Engineer: One phenylalanine in this target, an AAA family ATPase from the Terrabacteria group, is met by a strand, a loop and a helix of our 79-residue minibinder.

The target: MSHGESFFRIAESQFRGNGLYFLDEPEAALSPQRQLALLRKICMCVKNGAQFFIVTHSPILLGIPYAQILSFDEDGIHVTEYEDTDSYLVTSLFINRREYILKQILEDEQSYN

The starting binder, our first template: METAKERIRRELAAVPRDALATGPYPGIKFMYRDSDDRLTISEALRRLLRHGGLSEEQIEAVLEAIERAADEDEDVIVA

Computed backbone of the complex, before any changes:
């Protein structure tokens, strides 16, 4: 049983409108479409009183509007805006500037000008 | 009688609000680490509770209550 299938089945069958949920990278092994379905289920449950604490790097899940995002680093815990997360910044840059990023990552092995 | 879920929510509410700013969806806290080290949900909760001023003994009691509630109460899930 894959990790992603387990989390998705848990979300579909067990998330209730007033539950308390502690999730560790629930997006793992989920397609982007399934991550959107998980996002919808989380939002629906929260509207009905559920509370979620989620460790995630997903630029899809982190995009839930008005969720509090806490960044943990060596200096402490910081409230962070979605657009300032590494997940958003790196993903957005790669999607929008794919050839540029690939050139920068692979530049040391090829010298084309 | 206070349920396990109510007790856990009460303990988490003791964390100072300056670390738990809220909005229209106050029931969602995303936690991530801006480094190569993995951040587990257990470690994130420890750091959050410590930031809120709980002693190490209090932190362990809350984490143990969460784990026990997840075994006993279908409305509490750790996954």
């Amino acid at each position: 049983m894959s990790h992603g299938e387990s989390f998705f089945r848990i979300a579909e069958s067990q998330f209730r409108g007033n539950g308390l949920y502690f999730l560790d990278e629930p997006e793992a092994a989920l397609s982007p479409q399934r991550q959107l379905a998980l996002l919808r289920k989380i939002c629906m449950c929260v509207k009905n009183g559920a509370q979620f604490f989620i460790v995630t790097h997903s630029p899809i899940l982190l995009g839930i509007p008005y969720a509090q995002i806490l960044s943990f680093d060596e200096d402490g815990i910081h409230v962070t805006e979605y657009e300032d997360t590494d997940s958003y910044l790196v993903t957005s840059l790669f999607i929008n500037r794919r050839e540029y990023i690939l050139k920068q990552i692979l530049e040391d092995e090829q010298s084309y000008n | 009688m206070e349920t396990a879920k109510e007790r856990i929510r009460r303990e988490l509410a003791a964390v100072p609000r300056d670390a738990l700013a809220t909005g229209p969806y106050p029931g969602i806290k995303f936690m991530y680490r801006d480094s190569d080290d993995r951040l587990t949900i257990s470690e994130a909760l420890r750091r959050l509770l410590r930031h809120g001023g709980l002693s190490e003994e209090q932190i362990e009691a809350v984490l143990e209550a969460i784990e026990r509630a997840a075994d006993e109460d279908e409305d509490v899930i750790v996954a």

Analyst: That is target Phe72. The binder's first strand runs between target strands 52–56 and 68–72, while its second pairs with target residues 20–24. Every structure and outcome here, however believable, is computed rather than measured.

Engineer: In the first trial, should the binder with isoleucine in place of Phe30 and phenylalanine in place of His51 bind worse than the template?

Analyst: No, it is predicted to bind about the same. Ile30 keeps the strand's backbone hydrogen bonds and touches target Leu62, Ile64, Ala67 and Ile69, but loses Ile54, Thr56 and Leu61. That greasy pocket apparently accepts a smaller hydrocarbon. Phe51 rests on target Ile77, as histidine does. The template stays.

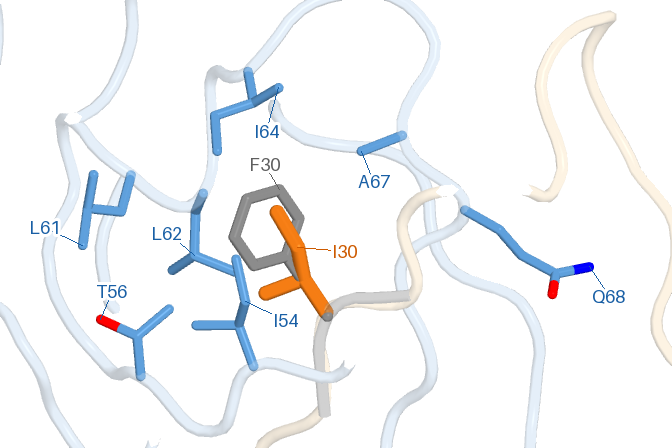
Isoleucine in place of Phe30 near target Ile54, Leu62 and Ile64, with the old side chain gray, the new orange and target residues blue. Throughout, dashed lines are the polar contacts of just the one model drawn; only those that persist from model to model count as bonds in the text.

Engineer: Could serine in place of Ala13 weaken the interaction?

Analyst: Unlikely; predicted binding stays similar. Neither residue at this first-helix position makes lasting contact with the target, so the mutation is set aside.

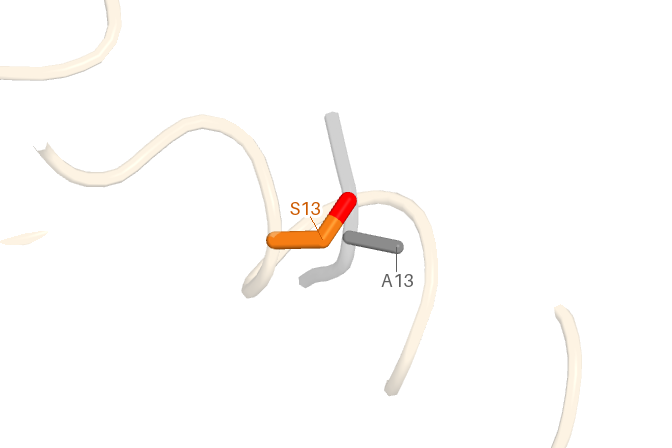
Serine in place of Ala13, with no target residue close enough to draw.

Engineer: Is glutamate in place of Asp34 better, worse or the same?

Analyst: The same, as predicted. This loop residue loses its backbone hydrogen bond to target Phe72 and still holds a negative charge near target Asp86, so any repulsion probably remains.

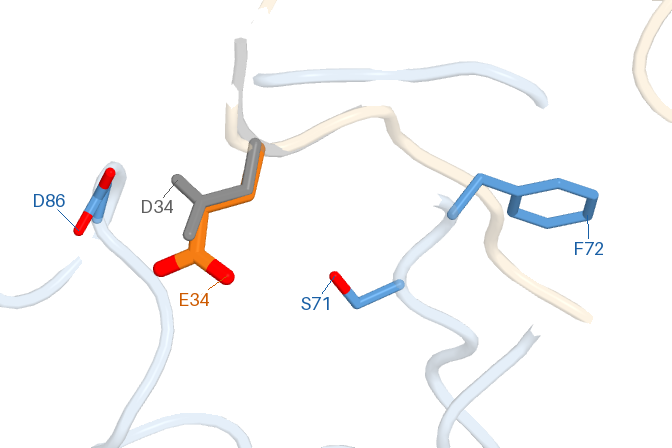
Glutamate in place of Asp34, with target Ser71, Phe72 and Asp86.

Engineer: Do valine in place of Ile28, glutamate in place of Arg47 and tryptophan in place of Ile66 make a weaker binder?

Analyst: No, computed binding is essentially unchanged. On the first strand, the shorter Val28 retains target Ala67 but loses Ile42, Val46 and Ile64. Helical Glu47 stays against target Phe72 without arginine's hydrogen bonds to the Asp73 and Gly76 backbone. Trp66 inherits the contact with target Phe22. New contacts from binder Arg9 and Arg33 may offset the losses.

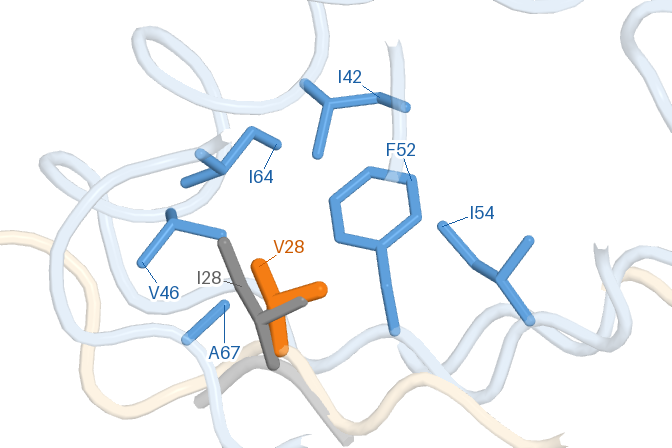
Valine in place of Ile28, with target Ile42, Val46, Ile64 and Ala67.

Engineer: Should we expect worse binding from isoleucine in place of Leu20 and lysine in place of Val76?

Analyst: Yes, far worse in the prediction. Both positions only graze the target, before and after. However, binder Asp75 loses its backbone pairing with target Leu20, and binder Ile77 leaves target Gln14 and Phe15. A charge near target Phe22 may unsettle the second strand, though neither mutation is isolated.

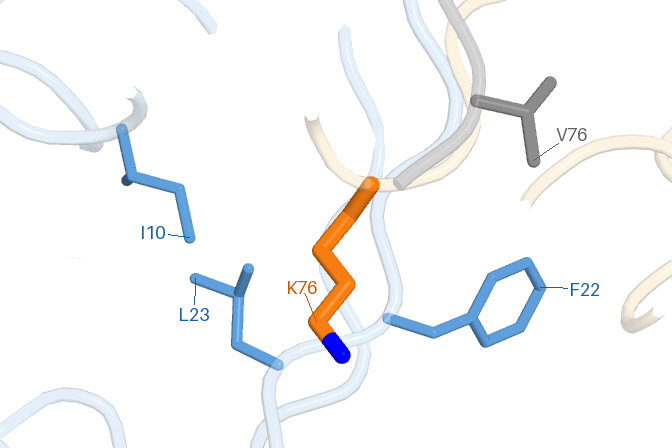
Lysine in place of Val76 near target Ile10, Phe22 and Leu23, with the old binder laid onto the new pose.

Engineer: Could tyrosine in place of Leu45 and leucine in place of Ala79 weaken the interaction?

Analyst: Yes, the model suggests they do. Tyr45, on the second helix, adds target Phe53 to Phe22. The terminal Leu79 reaches beyond target Phe7 to Ile10, Phe15 and Leu23. Meanwhile binder Leu12 loses target Phe22, and binder Arg9 loses its bond to target Gly19. The added bulk may displace the first helix.

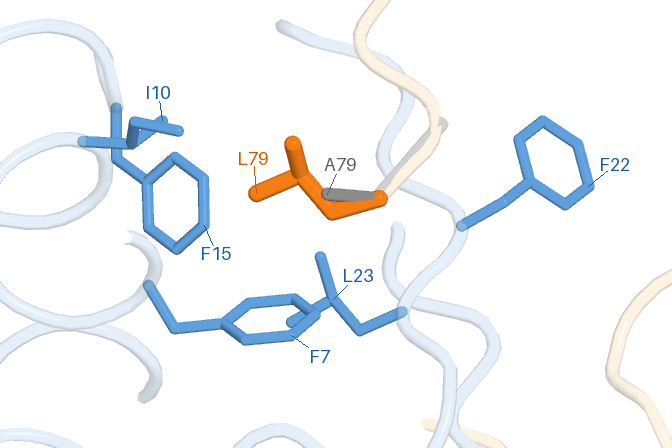
Leucine in place of Ala79, with target Phe7, Ile10, Phe15 and Leu23.

Engineer: How does the trial with aspartate in place of Gly23, tyrosine in place of Phe30 and phenylalanine in place of Ile66 compare?

Analyst: It is predicted to be far worse, with no reliable bound arrangement. In the template, Gly23 skims target Tyr66, Ile66 touches target Phe22, and Phe30 fills the greasy pocket. Burying a hydroxyl there could be costly, as could losing glycine's flexibility, but the cause is unresolved.

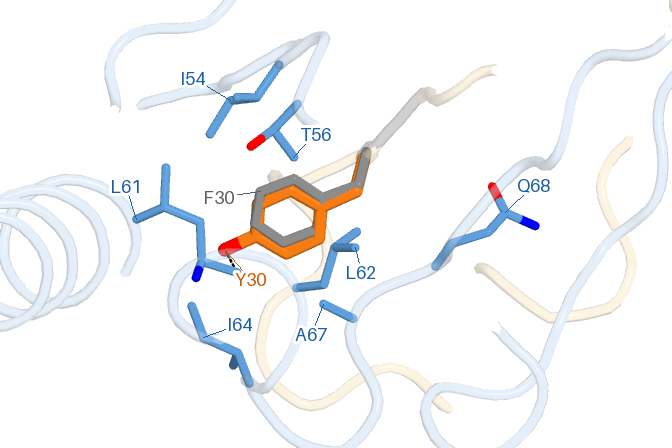
Tyrosine in place of Phe30, with target Ile54, Leu61, Leu62 and Ile64.

Engineer: Do arginine in place of Met31, aspartate in place of Glu74 and leucine in place of Val76 make a weaker binder?

Analyst: Yes, much weaker by prediction, and the binder cannot be placed with confidence. The template's Glu74 and Val76 hardly reach the target, whereas Met31 lies against target Phe53, Val55, Leu70 and Phe72. A charge in that oily patch is a plausible cause, though position 76 also changes in another heavy loss.

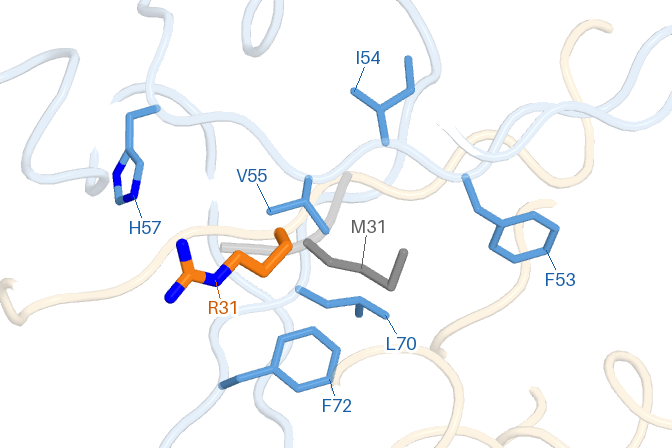
Arginine in place of Met31, with target Phe53, Val55, Leu70 and Phe72.

Engineer: Should isoleucine in place of Phe30 with tryptophan in place of Arg47 bind worse?

Analyst: No, expect about the same. Ile30 again fills less of the pocket. Trp47 trades arginine's hydrogen bonds for packing against target Asp73 and Ile77, while keeping Phe72. Those bonds appear dispensable, and the starting binder remains the template.

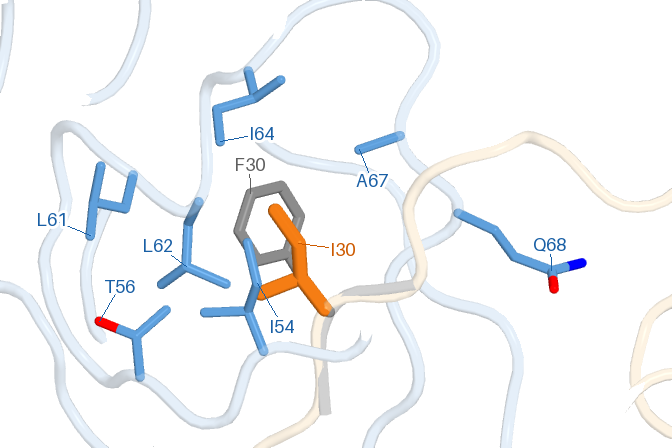
Isoleucine in place of Phe30, with target Ile54, Leu62, Ile64 and Ala67.

Engineer: Could alanine in place of Leu20 weaken the interaction?

Analyst: Unlikely; modelled binding stays similar. This loop leucine only brushes target Gln68 and Leu70, so alanine, with no persistent contact, seems to give up little.

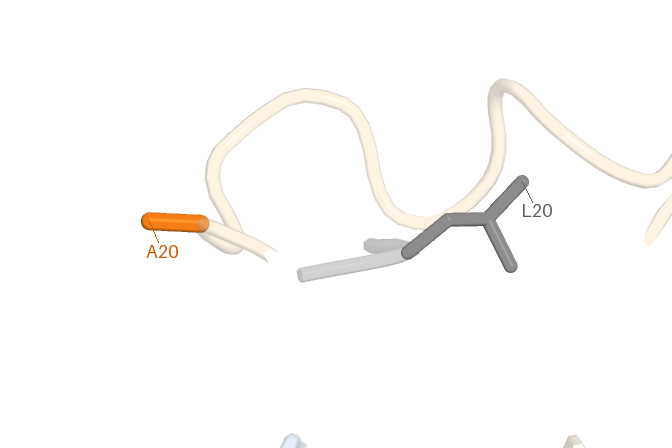
Alanine in place of Leu20, with the old binder laid onto the new pose and no target residue near enough to draw.

Engineer: Is histidine in place of Lys29 with proline in place of Arg33 better, worse or the same?

Analyst: Better, according to the prediction. His29 preserves lysine's backbone bonds to target Phe52 and Ile54 and its packing on Phe53. Where Arg33 scarcely meets the target, Pro33 sits against target Val55 and His57, with a backbone hydrogen bond to the latter. Binder Tyr32 also gains target Leu62 and Asp86. Proline may stiffen the strand's end, but the credit belongs to the pair, which joins the template.

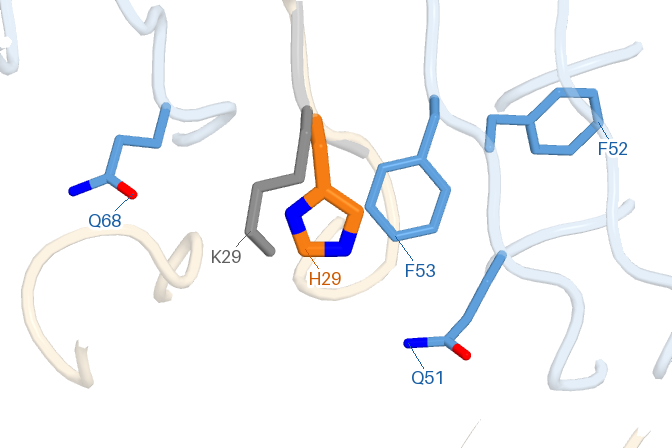
Histidine in place of Lys29, with target Gln51, Phe52, Phe53 and Gln68.

Engineer: Does phenylalanine in place of Leu20 make this new template a weaker binder?

Analyst: No, predicted binding holds level. The loop swaps a backbone hydrogen bond to target Gln68 for ring packing on target Phe53, while binder Lys5 and Arg9 shed contacts. It looks like an even trade, and is not kept.

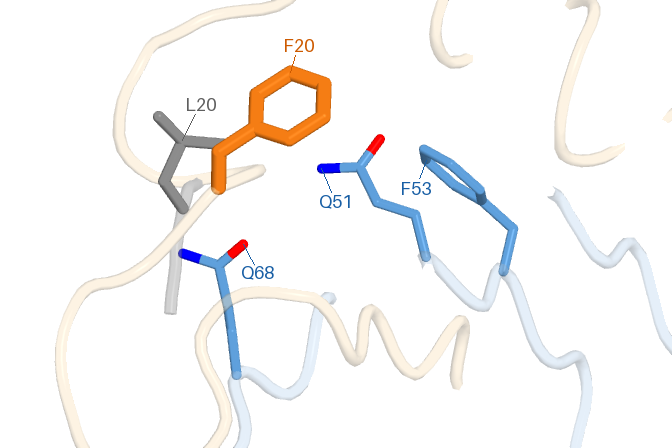
Phenylalanine in place of Leu20, with target Gln51, Phe53 and Gln68.

Engineer: Should phenylalanine in place of Leu20, leucine in place of Phe30 and glutamate in place of Asp34 bind worse?

Analyst: No, the prediction roughly matches the template, which stays. Phe20 now only grazes target Gln68. Leu30 remains in the pocket but loses target Thr56, Leu61, Ile64 and the backbone bond to Gln68. Glu34 adds a hydrogen bond to target His78, yet remains near the like-charged Asp73.

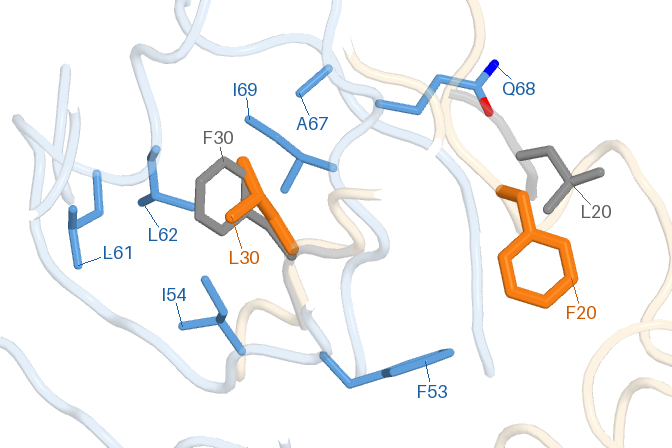
Leucine in place of Phe30 and phenylalanine in place of Leu20, with target Phe53, Ile54, Leu62 and Gln68.

Engineer: Could glycine in place of Leu12, proline in place of Gly23 and serine in place of Ala79 weaken the interaction?

Analyst: Yes, weaker binding is predicted. Gly12 gives up packing on target Phe22 and Phe53, and binder Lys5 and Ile8 lose target Leu20. Glycine removes a hydrophobic anchor and favors helices poorly, so the first helix may loosen. Pro23 loses a faint touch on target Tyr66, and Ser79 keeps its strand pairing but leaves target Phe7. Any of them could contribute.

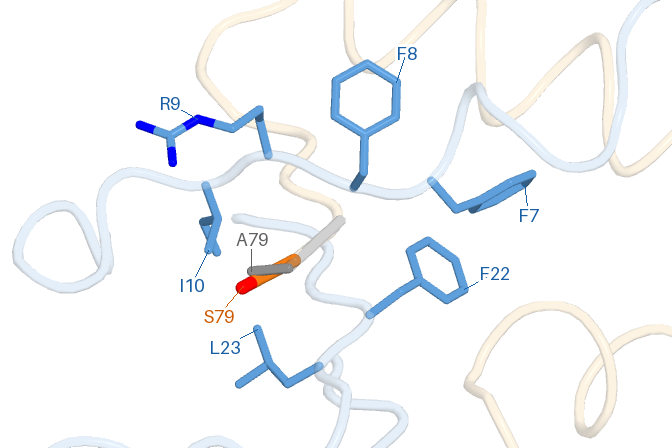
Serine in place of Ala79, with target Phe7, Ile10, Phe22 and Leu23.

Engineer: How do alanine in place of Gly27, leucine in place of Phe30 and phenylalanine in place of Met31 compare?

Analyst: They are predicted to bind better, and all enter the template. Ala27 adds a methyl against target Val46 while keeping its backbone bond to Phe52. Leu30 retains the pocket except target Thr56 and Leu61. Phe31 keeps target Phe53, Val55 and Phe72, exchanging side-chain contact with Ile54 for Leu70. A ring plausibly suits that aromatic patch, though no mutation is tested alone.

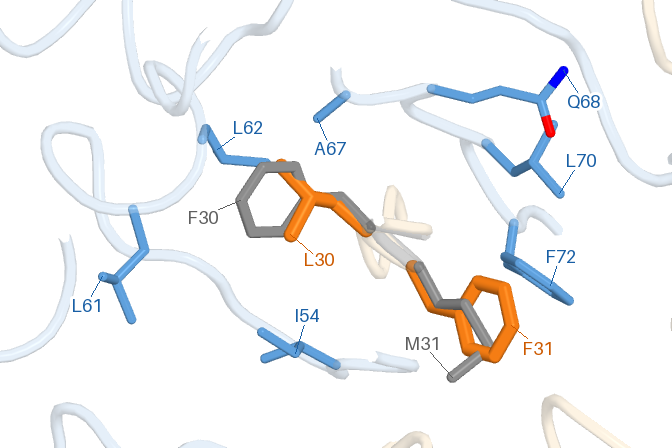
Leucine in place of Phe30 and phenylalanine in place of Met31, with target Ile54, Leu62, Leu70 and Phe72.

Engineer: Does serine in place of Arg9 make a weaker binder?

Analyst: No, computed binding barely moves. From the first helix, arginine bonds to the backbone of target Asn18, Gly19 and Gly49 and lies on Leu20. Serine bonds to target Gln51 instead, which apparently suffices. Arginine stays.

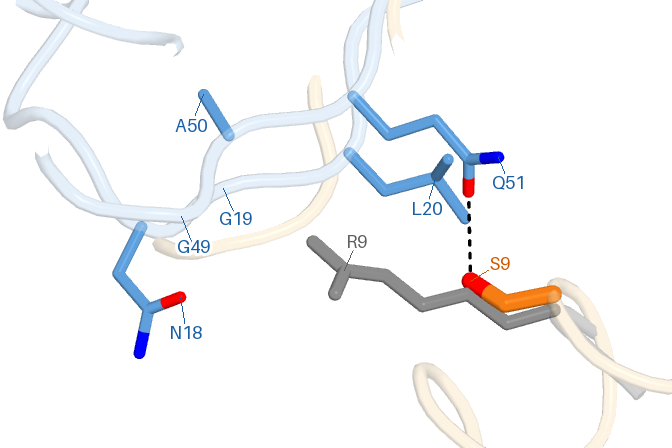
Serine in place of Arg9, with target Asn18, Gly19, Gly49 and Gln51.

Engineer: Should glutamate in place of Ala21 bind worse than the template?

Analyst: No, it should bind about the same, by prediction. Either loop residue merely skirts target Gln68 and Val79, and the new charge finds no partner. Alanine stays.

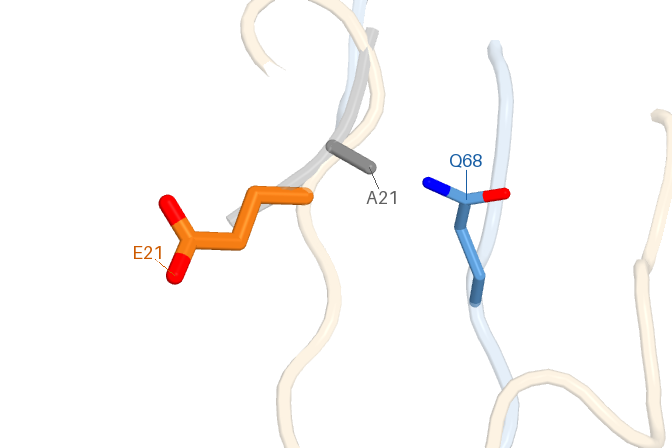
Glutamate in place of Ala21, with target Gln68.

Engineer: Could methionine in place of Val62 weaken the interaction?

Analyst: Unlikely; it is predicted to strengthen it greatly, and joins the template. Neither residue on this third helix holds any contact with the target, so direct contacts do not explain the gain. Elsewhere, binder Arg17 gains a hydrogen bond to target Gln68 and binder Leu20 reaches target His78, while Pro33's hydrogen bond and some other contacts disappear. Methionine might repack the binder itself, but that is conjecture.

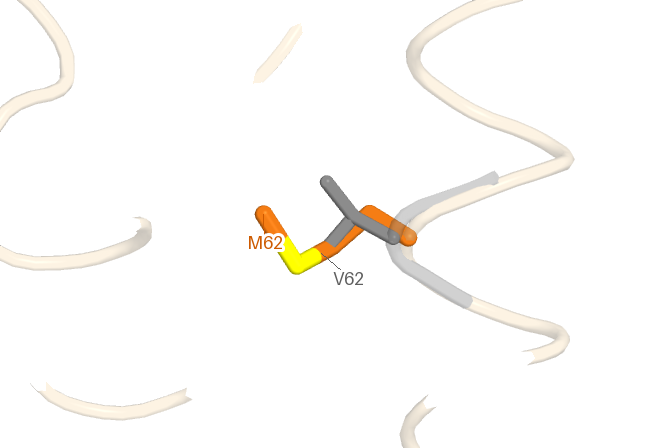
Methionine in place of Val62, with no target residue close enough to draw.

Engineer: Which design is best overall?

Analyst: That one, with Ala27, His29, Leu30, Phe31, Pro33 and Met62. Its modelled interface is confident, and its predicted binding is far better than the start's.

Its sequence: METAKERIRRELAAVPRDALATGPYPAIHLFYPDSDDRLTISEALRRLLRHGGLSEEQIEAMLEAIERAADEDEDVIVA

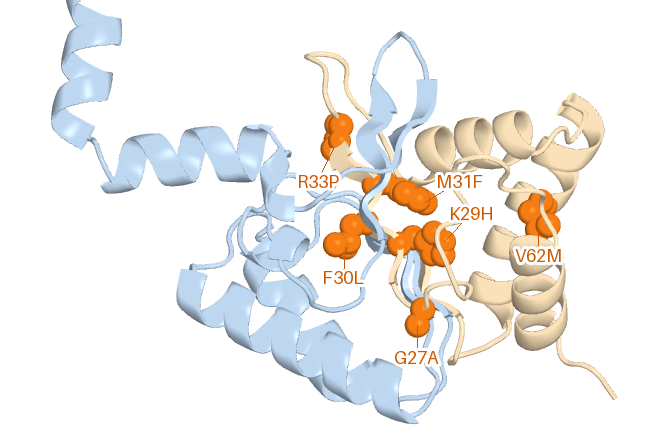
The whole final complex, with the target pale blue, the binder pale orange and side chains that differ from the start as orange spheres.

Engineer: So what does this target want from a binder?

Analyst: The predictions favor two paired strands: binder residues 27–34 between the target's strands, and 75–79 along target residues 20–24. The first takes hydrophobic side chains at 28 and 30, an aromatic ring at 31 beside target Phe72, and tyrosine at 32, with alanine at 27, histidine at 29 and proline at 33 favored in combination. Nonpolar Leu12, Ile41 and Leu45 cover target Phe22, and methionine is favored at 62, away from the interface. Positions 9, 13, 21 and 47 tolerate the changes tried.

The cautions all come from combined mutations, so they are tentative: avoid charge at 31, a hydroxyl at 30, glycine at 12, and replacing Gly23, Val76 or Ala79.